# Mutating a minibinder against the ferric uptake regulation protein

The target is the ferric uptake regulation protein: MTPEKRSSALKKKAAASLLGRAERLCRDNNLRFTPMRRRVLQELATSAEPLTAYDLADRVRDEKRVAPVTVYRALEFLLEAKLIHRIVIRNAYTPCDHAPHHDHTPVFLVCTQCGTVDEIPSENFEHDLSETIAEVGFQPKSRVFEIEGECAKCHAAR

The starting binder is: MSKFEEDFKAFEEVFEALDEAIRTGDKKLINAYSKVYEELMKAGKEEEERGVDNMTEEELDANEQRFMDAVKAFQEQRAKDKAEKEAKQ

This is the structural model for those sequences.
Amino acid sequence: MTPEKRSSALKKKAAASLLGRAERLCRDNNLRFTPMRRRVLQELATSAEPLTAYDLADRVRDEKRVAPVTVYRALEFLLEAKLIHRIVIRNAYTPCDHAPHHDHTPVFLVCTQCGTVDEIPSENFEHDLSETIAEVGFQPKSRVFEIEGECAKCHAAR
Amino acid sequence: MSKFEEDFKAFEEVFEALDEAIRTGDKKLINAYSKVYEELMKAGKEEEERGVDNMTEEELDANEQRFMDAVKAFQEQRAKDKAEKEAKQ
Repeated sequence: MTPEKRSSALKKKAAASLLGRAERLCRDNNLRFTPMRRRVLQELATSAEPLTAYDLADRVRDEKRVAPVTVYRALEFLLEAKLIHRIVIRNAYTPCDHAPHHDHTPVFLVCTQCGTVDEIPSENFEHDLSETIAEVGFQPKSRVFEIEGECAKCHAAR
Repeated sequence: MSKFEEDFKAFEEVFEALDEAIRTGDKKLINAYSKVYEELMKAGKEEEERGVDNMTEEELDANEQRFMDAVKAFQEQRAKDKAEKEAKQ
């Protein structure tokens, strides 16, 4: 099994787990996990890279047309449910591999050379950030960091 | 450029215009563009909830027409708004 086939198999397993969490979340909250919401989440979960709304719309239209707004409705639902994150720098979306926590802050490393996006742990600094925010009385609803730079692969290729 | 690409770009312009209006605090534009956004979101509701596989071509055509009518009205309104701002400066 090649490294690419091993990685693809891991992606499919992680996608099935995420879809299962989405189904449970919807069931527990009396929400509909519609066909489009499922399809969009599946496309995101199986992709090696974040996808734009356009990429998703292009992927989900098989033999039938899909209005752009229909894809955006699904994305809004998935964002609100914290099943996905928006990568603002890329105007793209990526799955959330973690169960939601009040103190979880996603940190994304965005490579400007190859376009890869990696999520890193935030536990070490998350406490200090929360303290600083609390000192000014701000009540955060969500926190996401996006850090542009050069990944190890691209840096090494210099 | 395909019709799908054009339709998608037009829809994204609604989001961008609404975000800009919110950032500037322009209540008139926020109200106008929010109404367009809500009408566009209604147009996608049946496709999302039923699934396109369960809809006829006539139903899909009707949704597409509703979407395009709302986008066209938005584009005309935005062109007027831009002309008014340029005239004031």

All structures and outcomes here are model predictions, and none has been tested in an experiment.

## E48→R and V52→A

Would a variant with E48→R and V52→A be preferred over the starting binder for engaging the target?

No, the starting binder is predicted to bind far better and remains the template, the best design so far. In its loop, E48 forms salt bridges with target R37 and R73, while V52 rests against target K64. The variant cannot be placed reliably. Repulsion between arginines is a plausible cause, but this step does not separate the mutations.

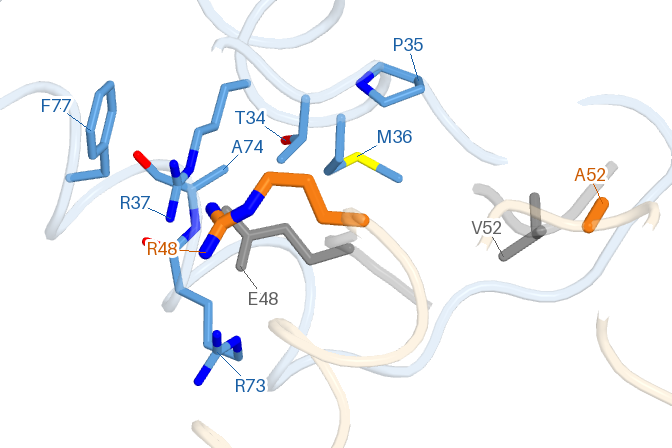
E48→R and V52→A are overlaid on the earlier pose near target T34, R37 and R73, with old side chains gray, new ones orange and target residues blue. Here and below, any dashes link polar atoms that lie close in one sampled model; some don't hold up in repeat predictions, and the text doesn't count them.

## F4→K and E48→A

Would a variant with F4→K and E48→A outcompete the template?

No, it is expected to lose by a wide margin. F4, in the binder's first helix, lies against target Y54, A57 and R61. Its ring and the charge of E48 disappear together, and no convincing complex emerges. Either loss could be responsible.

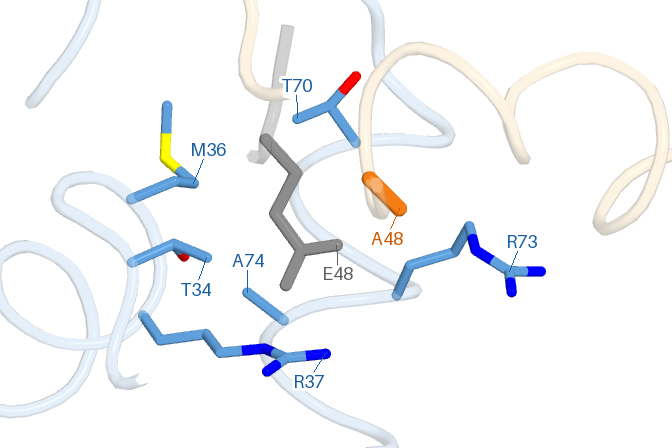
E48→A is shown with target T34, M36, R37 and R73.

## F11→L

Which binds the target more tightly, the F11→L variant or the template?

The variant does, in the prediction, and it becomes the template. Leucine in the first helix touches the same target residues as phenylalanine: P68, V69 and Y72. Binder E12 and F67 actually lose some packing, so the contacts do not explain the gain. The smaller side chain may simply fit this hydrophobic patch more easily.

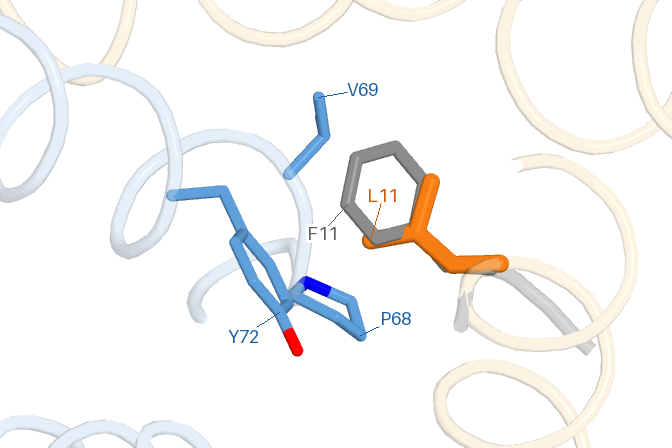
F11→L is shown with target P68, V69 and Y72.

## F8→Y, L40→F and M55→R

Is a variant with F8→Y, L40→F and M55→R worse at binding than the template?

Yes, it is predicted to be much worse, with no dependable binding mode. Binder F8 nestles among target A53, Y54, A57, P68 and Y72, where an added hydroxyl may be hard to bury. The other mutations enlarge a second-helix residue grazing target V69 and put a positive loop residue near target K64. Any of them could contribute.

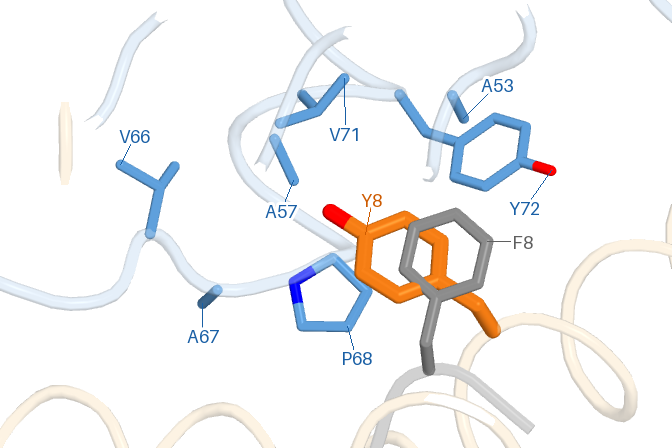
F8→Y is shown with target A53, A57, P68 and Y72.

## E64→K

Does E64→K make this a better binder?

No, the model makes it a worse one. E64, in the binder's third helix, forms a salt bridge with target R65. Lysine puts a positive charge beside that arginine, so repulsion probably replaces attraction. Binder E5 also loses its hydrogen bond to target Y54.

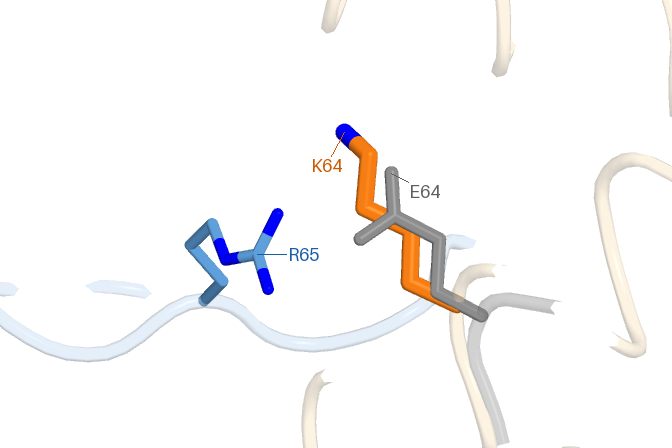
E64→K is shown beside target R65.

## E48→A

Could E48→A alone cost the binder some of its grip?

Yes, the predicted grip loosens drastically, leaving no reliable pose. The loop glutamate hydrogen-bonds to target T34, lies against M36 and T70, and pairs with R37 and R73. Alanine has neither its reach nor its charge, which suggests that this template depends on an acidic anchor in the basic patch.

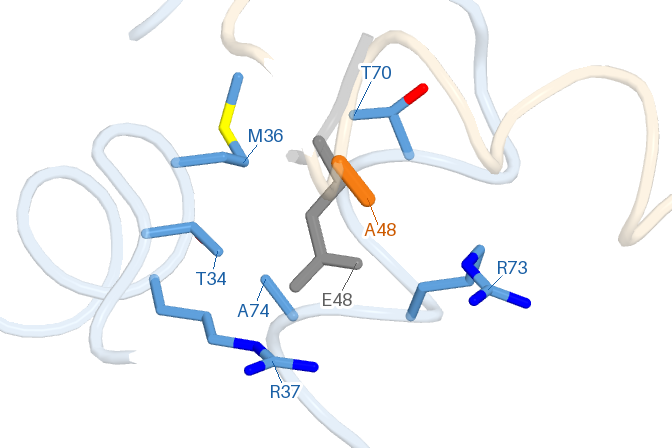
E48→A is shown among target T34, M36, R37, T70 and R73.

## L60→A

Would the L60→A variant be preferred over the template?

No, neither is predicted to bind better, so the template stays. L60, in the binder's third helix, only brushes target K64 and R65, whereas alanine settles against R65. Binder D53 gains a salt bridge to target K64, but binder M55 loses its backbone hydrogen bond there and E64 its bridge to target R65. These changes may cancel.

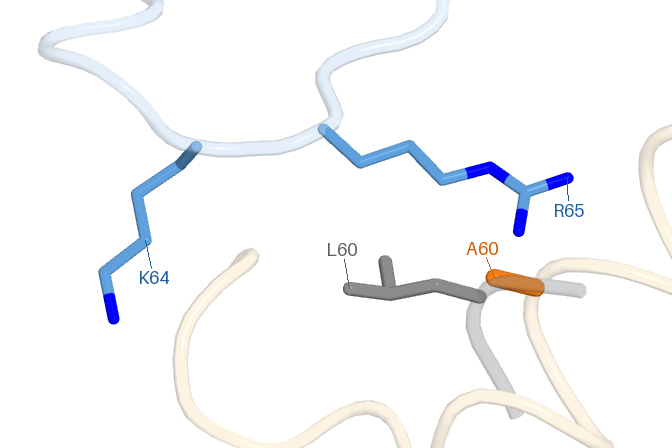
L60→A is shown with target K64 and R65.

## F8→L, F15→Y and L40→V

Would a variant with F8→L, F15→Y and L40→V outcompete the template?

Plausibly not; they look evenly matched in the model, and the mutations are dropped. L8 keeps target Y54, P68 and Y72 but loses A53 and A57. Further along the first helix, Y15 stays against target Y72 and adds a hydrogen bond to E76. V40 still only skims target V69. Gains could be masking losses.

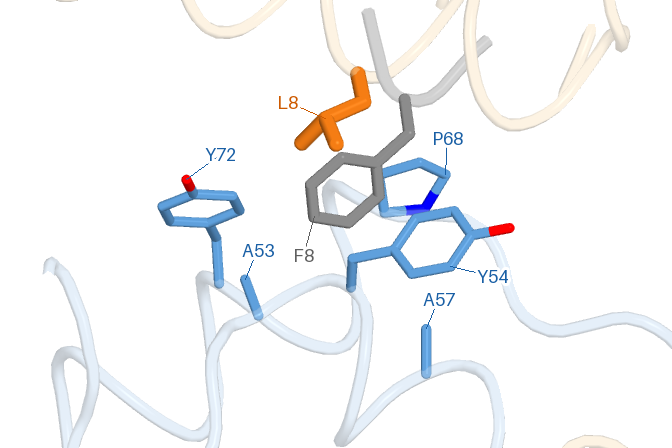
F8→L is shown with target A53, Y54, A57, P68 and Y72.

## K42→E, L60→A and D81→S

Compare the template with a variant carrying K42→E, L60→A and D81→S: which binds more tightly?

The variant is predicted to, and all three mutations carry forward. E42, in the second helix, lightly touches target R73, A60 meets target R65, and S81, in the third helix, makes no lasting contact. Binder Y37, M41 and E49 gain packing against target E76, Y72 and R32, respectively. L60→A alone is neutral, so the gain seems to need another mutation, perhaps the charge reversal near target R73.

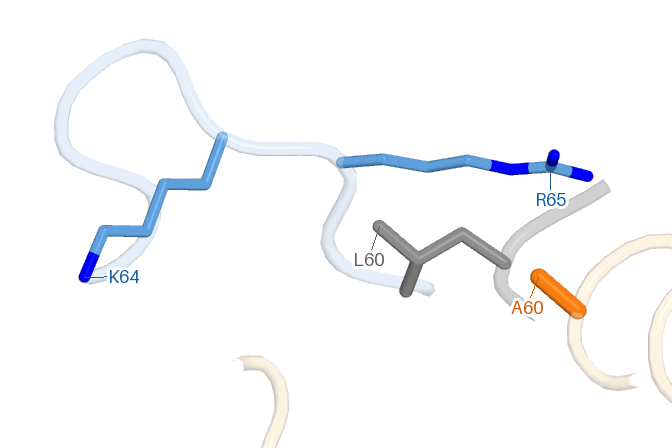
L60→A is shown beside target K64 and R65.

## F8→I and E47→P

Is a variant with F8→I and E47→P worse at binding than the template?

No, it is predicted to be better and becomes the template. I8 retains target Y54, P68 and Y72, while P47 gives up the loop glutamate's hydrogen bonds to target A67 and T70. Binder G44 now bonds to target T70 through its backbone and E46 bonds to target T34, while E48 leaves target R37. Proline restricts the backbone and may reshape the loop, though neither mutation can be credited separately.

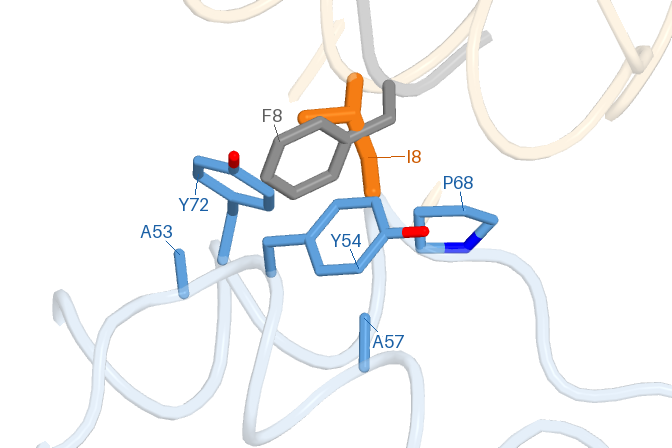
F8→I is shown with target Y54, P68 and Y72.

## A43→I, E57→W and E64→W

Do A43→I, E57→W and E64→W make this a better binder?

No, they make a far worse one in the prediction, with no trustworthy complex. The tryptophans replace third-helix glutamates that pair with target R65, and isoleucine adds bulk to the second helix near target V69. Crowding, lost charge or both could be at work.

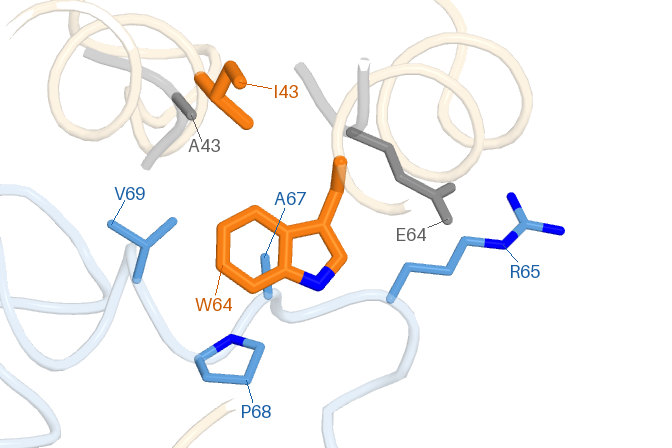
E64→W and A43→I are shown with target R65, A67, P68 and V69.

## A60→Q

Could A60→Q cost the binder some of its grip?

No, the computed grip stays about as before, and the template keeps alanine. Glutamine preserves the packing against target R65 and adds a hydrogen bond to it. That bond may be worth little to an arginine that already has acidic partners.

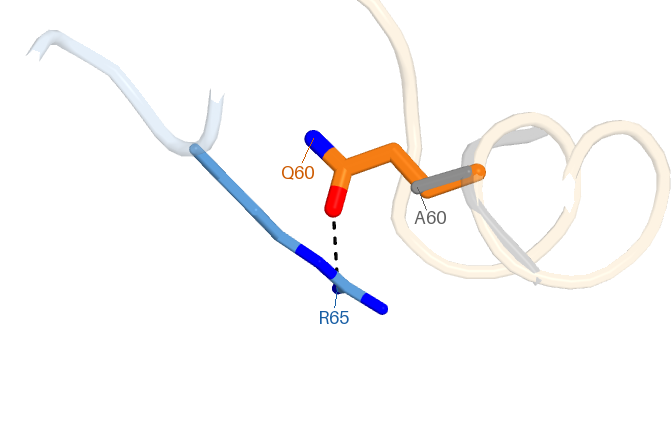
A60→Q is shown beside target R65.

## E57→Y

Would the E57→Y variant be preferred over the template for engaging the target?

No, their predicted binding is similar, so E57 stays. Tyrosine makes no lasting contact, and the salt bridges from binder E57, D61 and E64 to target R65 all disappear. These bridges seem dispensable here, perhaps because water competes well for surface charges.

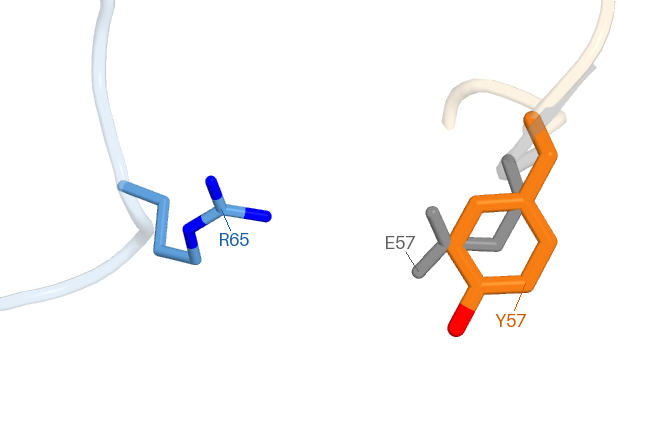
E57→Y is shown with target R65.

## F4→K

Would the F4→K variant outcompete the template?

No, the model suggests it would lose. Binder F4 spans target Y54, A57, D58, R61 and P68, of which lysine keeps only P68. New contacts from binder E5 to target Y54 and from binder E12 to target N91 apparently cannot replace the ring's broad packing and the contacts lost elsewhere.

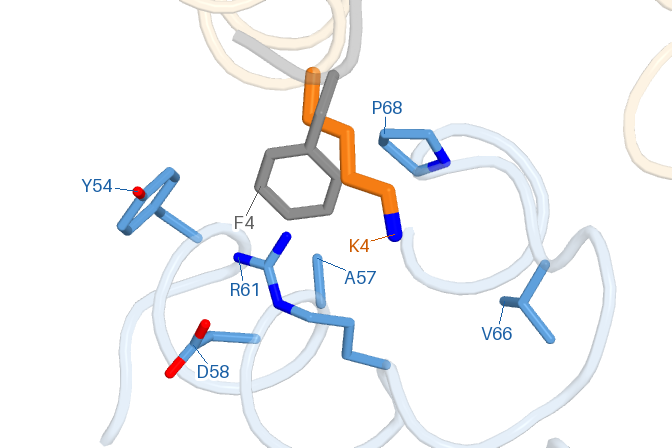
F4→K is shown with target Y54, A57, D58, R61 and P68.

## E5→K

Which binds more tightly, the E5→K variant or the template?

Neither; they look equivalent in the prediction, and the template stands. E5, in the first helix, hardly reaches target Y54, while lysine lies against it. Tolerance of either charge suggests a peripheral position.

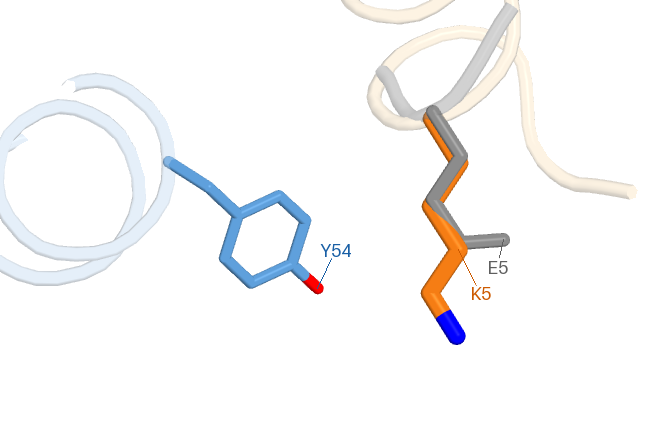
E5→K is shown beside target Y54.

## F4→D, Y37→W and E48→Y

Is a variant with F4→D, Y37→W and E48→Y worse at binding than the template?

Yes, it is predicted to be worse and is set aside. D4 gains a salt bridge to target R61 but loses most of the ring's packing. In the second helix, W37 trades a hydrogen bond with target E76 for contact with Y72, which binder E12 and F15 both leave. Y48 keeps target T34 and P35 and adds R32. Losing F4 plausibly hurts, as with F4→K, but its share is unknown.

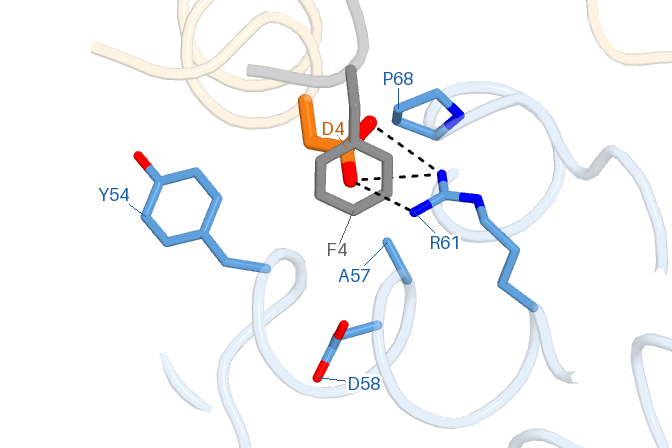
F4→D is shown with target Y54, A57, D58, R61 and P68.

## The resulting design and what the target favors

The best design carries F8→I, F11→L, K42→E, E47→P, L60→A and D81→S, and is predicted to bind far better than the start.

Its sequence is: MSKFEEDIKALEEVFEALDEAIRTGDKKLINAYSKVYEELMEAGKEPEERGVDNMTEEEADANEQRFMDAVKAFQEQRAKSKAEKEAKQ

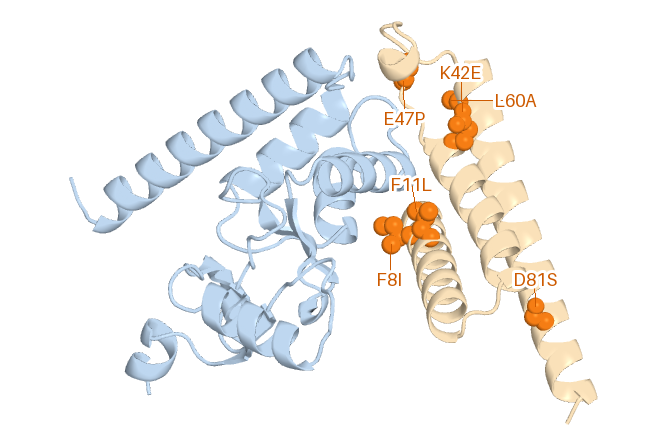
The final complex shows the target in pale blue and the binder in pale orange, with side chains that differ from the start as orange spheres.

The predictions favor a hydrophobic first-helix face against target Y54, P68, V69 and Y72. Binder position 4 does best with its aromatic ring, position 11 prefers leucine to phenylalanine, and position 8 accepts isoleucine or leucine in the combinations tried.

They also favor an acidic loop facing target T34, R37 and R73. Binder E48 is critical in the earlier loop arrangement, while in the final design E49 pairs with those arginines and E46 hydrogen-bonds to target T34. The third helix offers acids to target R65, although keeping every salt bridge seems less important than keeping positive charge away.

The changes to avoid, by these predictions, are a charged residue at binder position 4, alanine at 48 and lysine at 64. Adding several bulky side chains at once near the interface also fares poorly.